The target is the DUF2622 domain-containing protein from Enterobacterales.

Target sequence: MPEFTVRVELSDPENADYVLLTQKMEKEGFKKEINGLKGKYILPLAEFNYHTETKGHKEVIELAFSIAEKITLNPAILVTEVKNRAWKGLERL

Starting binder, a nanobody (both chains are numbered sequentially as shown): DVQLVESGGGLVQPGGSLRLSCAASGDTSTILFMGWYRQAPGKQRELVATIWVGGTTNYADSVKGRFTISRDNAKNTVYLQMNSLRPEDTAVYYCNARAVANPYTLEDYWGQGTLVTVSS

The predicted pose of the binder on its target:
Amino acid sequence: MPEFTVRVELSDPENADYVLLTQKMEKEGFKKEINGLKGKYILPLAEFNYHTETKGHKEVIELAFSIAEKITLNPAILVTEVKNRAWKGLERL
Amino acid sequence: DVQLVESGGGLVQPGGSLRLSCAASGDTSTILFMGWYRQAPGKQRELVATIWVGGTTNYADSVKGRFTISRDNAKNTVYLQMNSLRPEDTAVYYCNARAVANPYTLEDYWGQGTLVTVSS
């Protein structure tokens, strides 16, 4: 199953509502957590995980952009299709 | 700042039920998720259940199917319904909230804890 890391940077940090972003992204199937050996870990504030059987990276970025642009002007979004990931310093759930 | 107040702990027989509540106050619009953790004597604090602002829930394997976390957004209150309680569920249960802090970090907030004792 294709898996994507999605980074969404809201352009105005004083008015950036990452709680609202997280709420809206969750409703579209994006998650703030990834599975590790010892449980689930919390992604950095601007990052989400996304699983899909039907979408490529171009469709995933359009979906994420449609959510983010309702929150801020000119959000910066990067979508990466995952082959492998590693992390240090993420908080565990 | 976020303040958390737990209630609903007590003594219950095996197989019984309890409902824990955690009311959040203060800067509640910054809360990204809330949850319940527990600590039995001589053991490390462990995750019980969490609920994210968008509704995603997680449960420890040991409680899945027996415990249910829910949230009342109007009251900024999270509930833990605990059914089919076992002696191994005996612990102090702590409410946790993780909130966005300026600029981009999370801060942990903890309640004082409520004791649940499951015993004959």

The structures and every effect on binding described here are computed, so they are best read as reasonable guesses from a structure prediction model, not as measurements.

## Trial 1: p.Asn58Asp + p.Tyr104Lys

With p.Asn58Asp in CDR2 and p.Tyr104Lys in CDR3, predicted binding is about the same, and the incumbent stays. Asn58 hydrogen-bonds to target Glu33 and Lys40 and rests against Lys40 and Leu93. Asp58 forms a salt bridge with Lys40 but puts a like charge near Glu33. Tyr104 has only slight contact with the target, whereas Lys104 gains a salt bridge with Glu9 and a hydrogen bond to Tyr18. Perhaps the gains and the new repulsion roughly cancel.

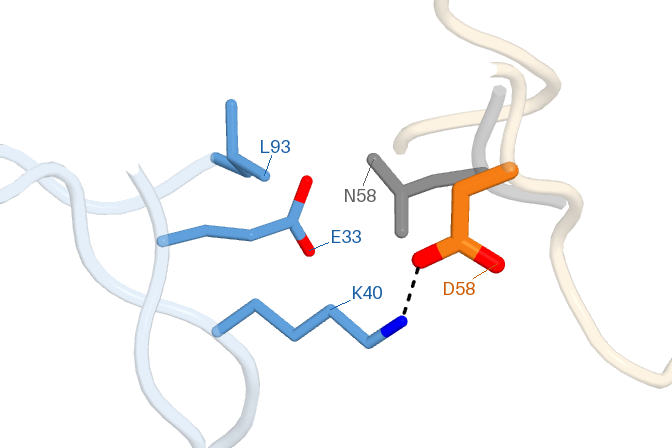
Close-up of p.Asn58Asp near target residues Glu33, Lys40 and Leu93, with the old side chain in gray, the new one in orange and the target in blue. Throughout, dashed lines are the polar contacts of just the one model drawn; some don't hold up in repeat predictions, and the text doesn't count them.

## Trial 2: p.Trp52Phe + p.Thr105Ser

p.Trp52Phe in CDR2 with p.Thr105Ser in CDR3 is a better predicted binder, and both mutations are carried forward. Trp52 lies against target Glu26, Lys32 and Ile42 and hydrogen-bonds to Glu33. Phe52 gives up that hydrogen bond and the Ile42 contact, keeps Glu26 and Lys32, and reaches Leu93. Residue 105 has no steady target contact in either form. A smaller, purely hydrophobic ring may suit this spot better, though the two mutations were not separated.

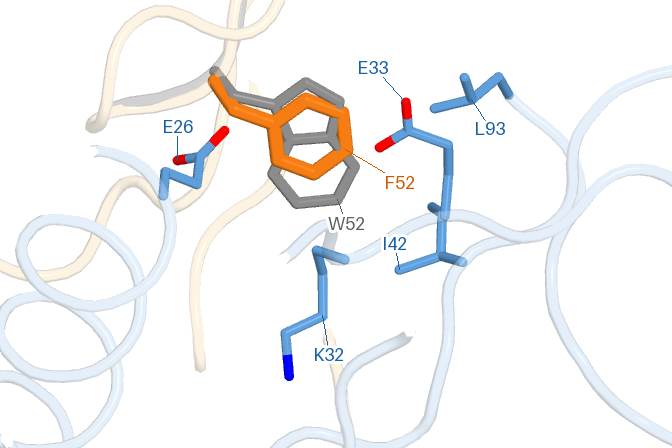
Close-up of p.Trp52Phe with target residues Glu26, Lys32, Glu33, Ile42 and Leu93.

## Trial 3: p.Val100Ala + p.Pro103Leu

Both mutations, p.Val100Ala and p.Pro103Leu, sit in CDR3. The pair is expected to be a stronger binder and becomes the incumbent. Residue 100 keeps the same contacts: its backbone hydrogen-bonds to target Asn15, and its side chain touches Asn15 and Leu45. The visible change is at 103, where Pro has only marginal contact. Leu103 lies against Pro13, Glu14, Asn15 and Tyr18, and its backbone hydrogen-bonds to Asn15. The added hydrophobic contact probably helps.

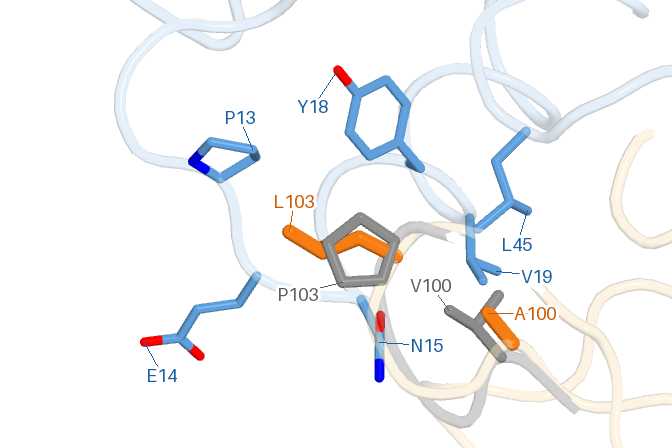
Close-up of p.Val100Ala and p.Pro103Leu with target residues Pro13, Glu14, Asn15, Tyr18, Val19 and Leu45.

## Trial 4: p.Thr56Ala + p.Asn58Arg

Combining p.Thr56Ala and p.Asn58Arg, both in CDR2, gives far weaker predicted binding, so neither is kept. Thr56 hydrogen-bonds to target Glu26 through both backbone and side chain; Ala56 has no steady contact. Arg58 forms a salt bridge with Glu33, but it also sits near Lys31 and Lys40 and loses Leu93. Repulsion between positive charges is a likely part of the cost, alongside the lost Thr56 bonds.

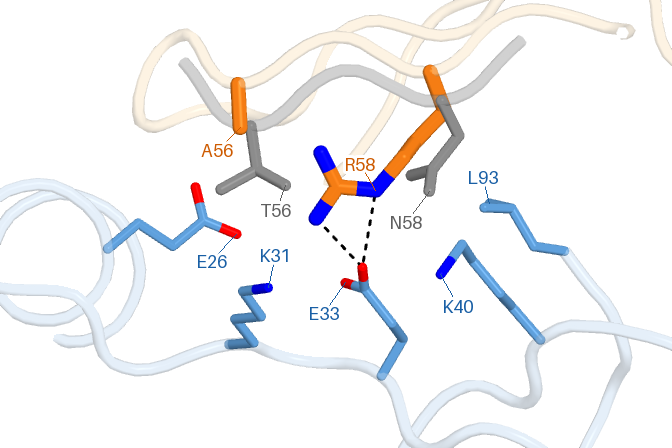
Close-up of p.Asn58Arg and p.Thr56Ala with target residues Glu26, Lys31, Glu33, Lys40 and Leu93.

## Trial 5: p.Thr28Val + p.Thr56Ser

p.Thr28Val in CDR1 plus p.Thr56Ser in CDR2 is a poorer predicted binder, and the incumbent stands. Residue 28 has no steady target contact before or after. Ser56 could in principle hydrogen-bond as Thr does, yet here it only grazes Glu26, Lys31 and Glu33, and both bonds to Glu26 are gone. The backbone hydrogen bond from Leu103 to Asn15 disappears too. These losses fit the weaker prediction.

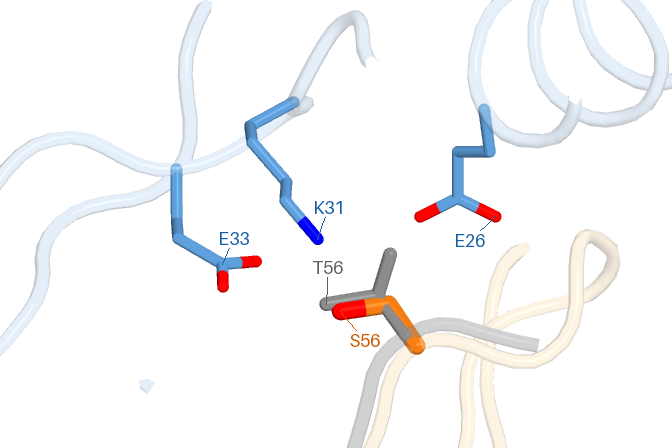
Close-up of p.Thr56Ser with target residues Glu26, Lys31 and Glu33.

## Trial 6: p.Leu32Tyr + p.Phe52Tyr + p.Asn102Thr + p.Leu103Pro

Under p.Leu32Tyr in CDR1, p.Phe52Tyr in CDR2, and p.Asn102Thr and p.Leu103Pro in CDR3, predicted binding is far weaker; none is kept. In the incumbent, Leu32 touches target Thr22, Phe52 covers Glu26, Lys32 and Leu93, and Leu103 holds the patch around Asn15. The variant has no reliable predicted placement on the target, so its contacts cannot be compared. Adding polar hydroxyls at two hydrophobic positions may contribute, but the blame cannot be divided.

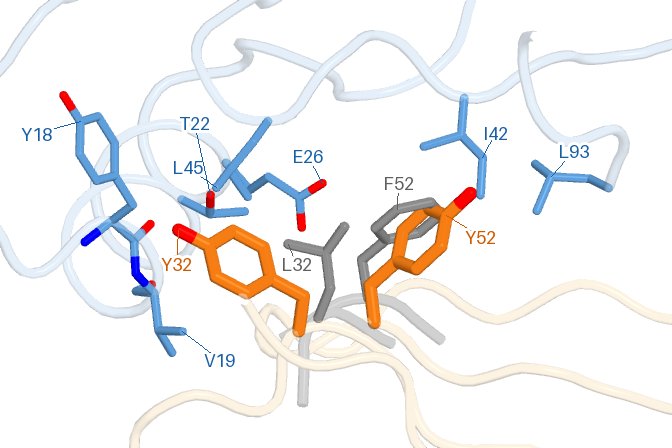
Close-up of p.Leu32Tyr and p.Phe52Tyr with target residues Tyr18, Val19, Thr22, Glu26, Ile42, Leu45 and Leu93.

## Trial 7: p.Ser29Arg + p.Thr56Ala

p.Ser29Arg in CDR1 and p.Thr56Ala in CDR2 together are expected to make a weaker binder, and the incumbent remains. Residue 29 is peripheral either way, with Arg29 just reaching target Val19. Ala56 loses both hydrogen bonds to Glu26, since its side chain has no polar group and the backbone bond is not kept. Leu103 also exchanges its backbone bond to Asn15 for one to Leu45. The lost polar contacts are the likeliest reason.

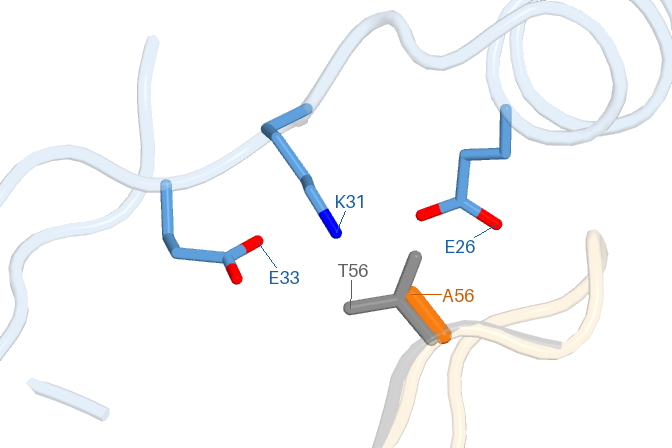
Close-up of p.Thr56Ala with target residues Glu26, Lys31 and Glu33.

## Trial 8: p.Val53Ala + p.Gly55Lys + p.Thr56Ala + p.Asn58Asp

Four CDR2 mutations, p.Val53Ala, p.Gly55Lys, p.Thr56Ala and p.Asn58Asp, leave a far poorer predicted binder, and all are dropped. Val53 rests on target Val19, Thr22 and Gln23; the smaller Ala53 loses Val19 but gains a backbone hydrogen bond to Glu26. Lys55 finds no steady partner, Ala56 loses its bonds to Glu26, and Asp58 keeps only a salt bridge with Lys40. The likely cause is the combined loss of hydrophobic and polar contacts.

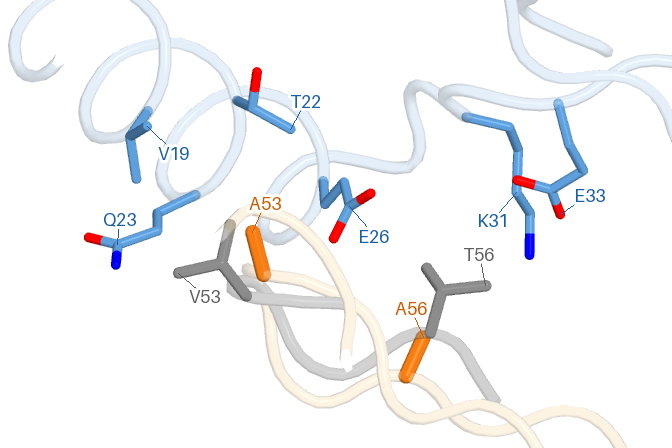
Close-up of p.Val53Ala and p.Thr56Ala with target residues Val19, Thr22, Gln23, Glu26, Lys31 and Glu33.

## Trial 9: p.Thr56Phe + p.Leu106Trp

p.Thr56Phe in CDR2 joined to p.Leu106Trp in CDR3 makes predicted binding far weaker, and the incumbent is unchanged. Phe56 covers target Glu26, Gly29 and Lys31 but has neither hydrogen bond to Glu26. Trp106 keeps Leu106's contacts with Ile42 and Glu91 and adds Pro44 and Leu45. More contact does not mean better binding here; an aromatic ring beside charged Glu26 and Lys31 may be a poor exchange for hydrogen bonds.

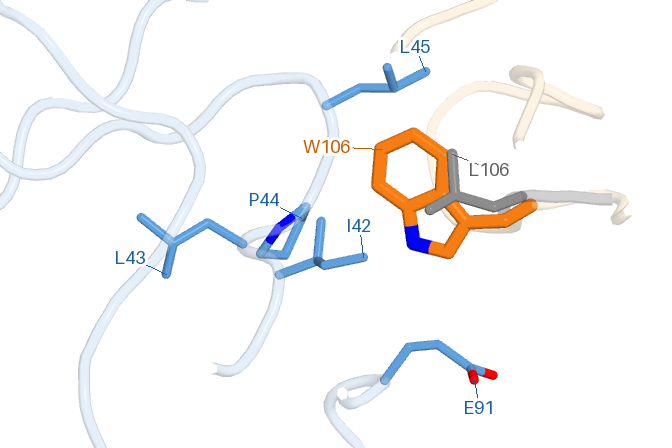
Close-up of p.Leu106Trp with target residues Ile42, Leu43, Pro44, Leu45 and Glu91.

## Trial 10: p.Phe33Leu + p.Ala100Val + p.Leu103Met + p.Glu107Arg

With p.Phe33Leu in CDR1 and p.Ala100Val, p.Leu103Met and p.Glu107Arg in CDR3, the design is expected to be a stronger binder. All four are carried forward, which returns position 100 to Val. Leu33 keeps target Ile42 but gives up Leu93, which framework Leu47 now touches. Val100 has the same contacts as Ala100. Met103 leaves the Asn15 patch for Leu45, and residue 107 has no steady contact in either form. These contacts do not clearly explain the gain.

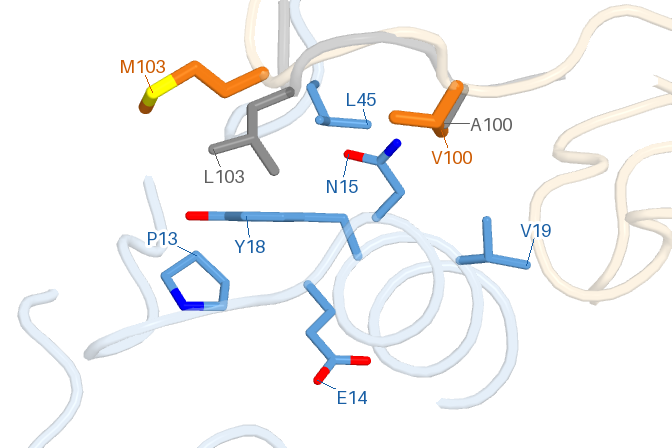
Close-up of p.Leu103Met and p.Ala100Val with target residues Pro13, Glu14, Asn15, Tyr18, Val19 and Leu45.

## Trial 11: p.Ser29Trp + p.Thr30Trp

The CDR1 pair p.Ser29Trp + p.Thr30Trp is a poorer predicted binder and is not kept. Ser29 and Thr30 sit at the edge, lightly touching target Ala16, Val19 and Asn15. Despite their size, the two Trp side chains gain only light contact with Ala16 and Val19. Meanwhile the backbone hydrogen bonds from Val100 and Ala101 to Asn15 are lost. The bulk may disturb the neighboring fit.

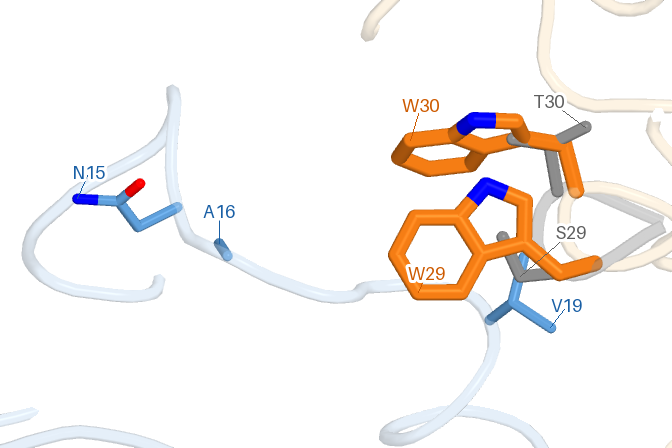
Close-up of p.Thr30Trp and p.Ser29Trp with target residues Asn15, Ala16 and Val19.

## Trial 12: p.Thr30Ser + p.Ile31Val + p.Phe52Pro + p.Asn58Trp

p.Thr30Ser and p.Ile31Val in CDR1, with p.Phe52Pro and p.Asn58Trp in CDR2, bring far weaker predicted binding; the incumbent holds. Residues 30 and 31 touch the target only lightly. Phe52 covers target Glu26, Lys32, Glu33 and Leu93, while Asn58 hydrogen-bonds to Glu33 and Lys40. The variant's placement is too uncertain to read contacts from. Losing the aromatic ring at 52 and the polar group at 58 plausibly matters.

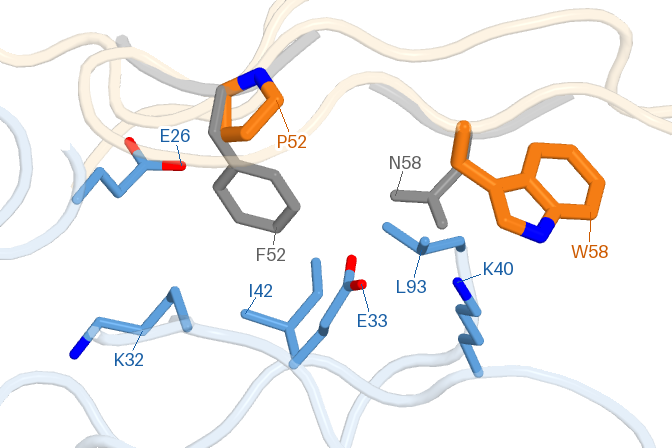
Close-up of p.Phe52Pro and p.Asn58Trp, laid onto the earlier design's pose, with target residues Glu26, Lys32, Glu33, Lys40, Ile42 and Leu93.

## Trial 13: p.Gly55Leu + p.Arg98Met

For p.Gly55Leu in CDR2 with p.Arg98Met in CDR3, predicted binding is weaker, and neither mutation is retained. Residue 55 only brushes target Glu26 in both forms. Arg98 forms a salt bridge with Glu91, hydrogen-bonds to the backbone of Arg92 and lies against Ile42 and Leu93. Met98 still touches Ile42 and Glu91, but being uncharged it cannot replace the salt bridge, which probably accounts for some of the loss.

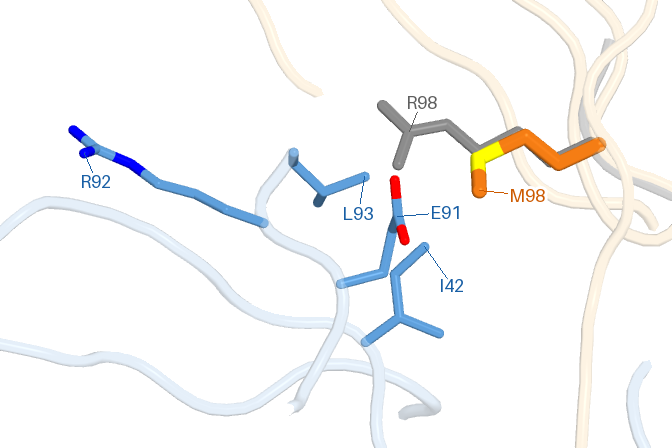
Close-up of p.Arg98Met with target residues Ile42, Glu91, Arg92 and Leu93.

## Trial 14: p.Val100Ala + p.Asn102Asp

Two CDR3 mutations, p.Val100Ala and p.Asn102Asp, leave predicted binding essentially level, and the incumbent is kept. Ala100 retains the backbone hydrogen bond to target Asn15 and the contacts with Asn15 and Leu45. Residue 102 stays marginal, near the same two residues. With so little changed at either position, a level result is unsurprising.

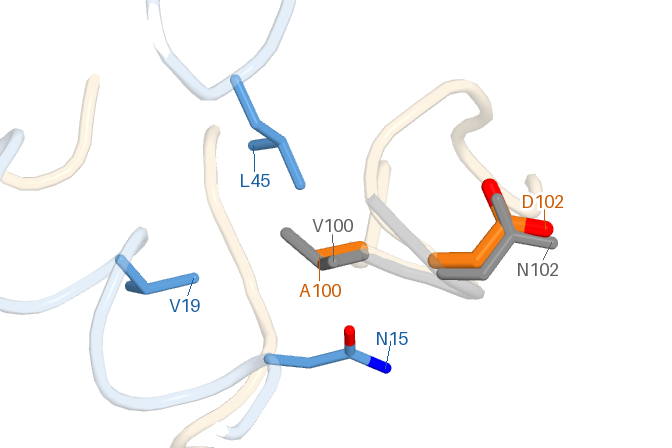
Close-up of p.Val100Ala and p.Asn102Asp with target residues Asn15, Val19 and Leu45.

## Trial 15: p.Phe52Trp + p.Thr56Ser + p.Asn58Tyr + p.Ser105Thr

p.Phe52Trp, p.Thr56Ser and p.Asn58Tyr in CDR2, plus p.Ser105Thr in CDR3, yield a far poorer predicted binder, so all are discarded. Trp52 regains a hydrogen bond to target Glu33 and contact with Ile42 but loses Leu93. Ser56 this time keeps its bonds to Glu26 and adds one to Lys31. Tyr58 still touches Lys40 and Leu93 without hydrogen-bonding to Glu33 or Lys40, a loss that may weigh heavily. Residue 105 remains without steady contact.

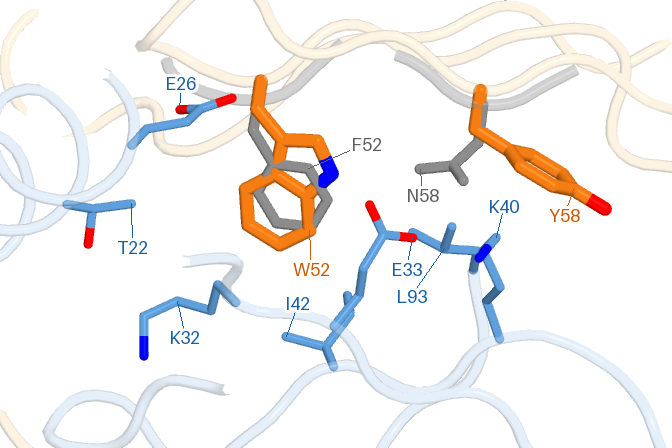
Close-up of p.Phe52Trp and p.Asn58Tyr with target residues Thr22, Glu26, Lys32, Glu33, Lys40, Ile42 and Leu93.

## Trial 16: p.Leu33Met + p.Arg98Lys

p.Leu33Met in CDR1 alongside p.Arg98Lys in CDR3 is expected to be a weaker binder, and the incumbent stays. Met33 trades target Ile42 for Leu93. Lys98 keeps the positive charge and the salt bridge with Glu91, but loses the hydrogen bond to the Arg92 backbone and the Leu93 contact. Framework Tyr37 and Asn58 also let go of Leu93. Charge alone, it seems, does not replace all that Arg98 does.

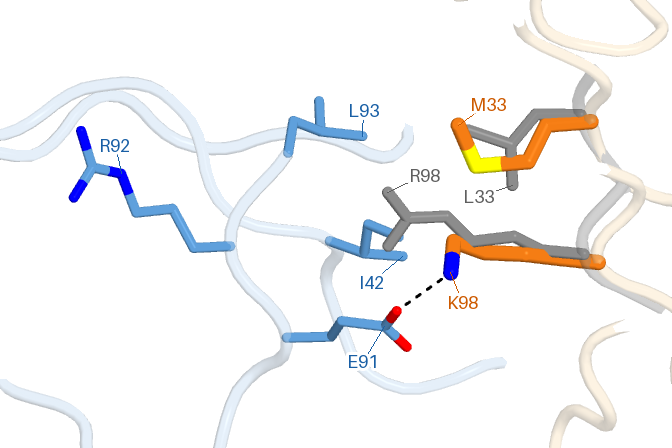
Close-up of p.Arg98Lys and p.Leu33Met with target residues Ile42, Glu91, Arg92 and Leu93.

## Trial 17: p.Arg98Gly + p.Ala101Arg

In CDR3, p.Arg98Gly + p.Ala101Arg gives weaker predicted binding, and the incumbent is not replaced. Gly98 has no side chain and no steady target contact, so the salt bridge with Glu91 and the hydrogen bond to the Arg92 backbone both vanish. Arg101 only skims Asn15, losing the backbone hydrogen bond Ala101 makes there. Tyr37 and Leu47 also lose Leu93. The missing charged side chain is a probable contributor.

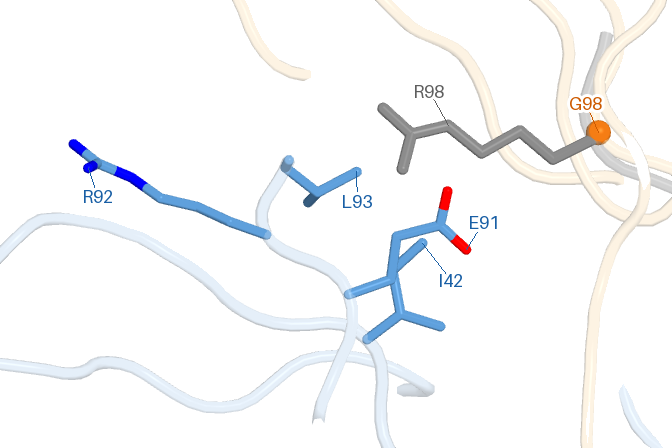
Close-up of p.Arg98Gly with target residues Ile42, Glu91, Arg92 and Leu93.

## Overall best

The best design is the incumbent set in trial 10, and its predicted binding is far stronger than the start's. It differs from the start by p.Phe33Leu, p.Trp52Phe, p.Pro103Met, p.Thr105Ser and p.Glu107Arg.

Final binder sequence: DVQLVESGGGLVQPGGSLRLSCAASGDTSTILLMGWYRQAPGKQRELVATIFVGGTTNYADSVKGRFTISRDNAKNTVYLQMNSLRPEDTAVYYCNARAVANMYSLRDYWGQGTLVTVSS

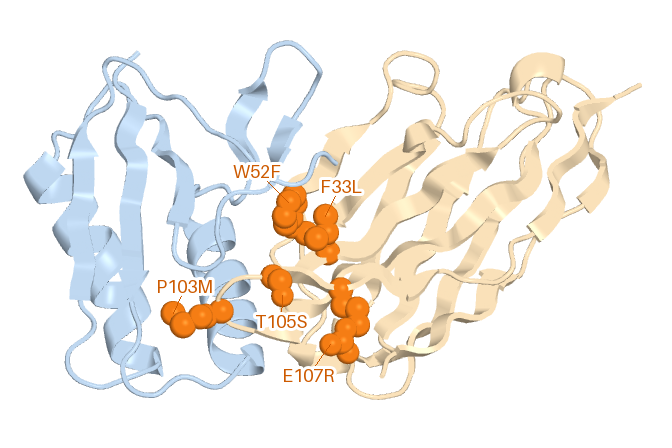
The whole final complex, with the target in pale blue, the binder in pale orange and the side chains that differ from the start as orange spheres.

## What this target wants from a binder

The predictions favor a mostly hydrophobic surface with a few well-placed polar contacts. Because every trial combined mutations, these lessons are tendencies, not isolated effects.

In CDR2, position 52 favors Phe, against target Glu26, Lys32, Glu33 and Leu93; designs with Trp, Tyr or Pro there fare worse. Position 56 favors Thr, bonded to Glu26: every design with Ala, Ser or Phe loses ground, even one where Ser keeps those bonds. Position 58 favors a small polar side chain. Asn can serve both Glu33 and Lys40, Asp is level in one pairing, and Arg, Trp and Tyr appear only in much weaker designs. Val53 provides hydrophobic contact with Val19 and Thr22.

In CDR3, Arg98 appears valuable for both its salt bridge with Glu91 and its bond to the Arg92 backbone; Lys, Met and Gly all accompany weaker predictions. Position 100 accepts Val or Ala beside Asn15 and Leu45. Position 103 favors a flexible hydrophobic side chain, Leu or Met, over Pro. In CDR1, Leu32 and Leu33 supply modest hydrophobic contact with Val19, Thr22 and Ile42.

The predictions advise against bulky Trp at the CDR1 edge, against giving up the polar groups at 56 and 58 for extra hydrophobic surface, and against positive charge near Lys31 and Lys40. One flaw remains untested: binder Asp108 sits close to target Glu91, and the two like charges should repel.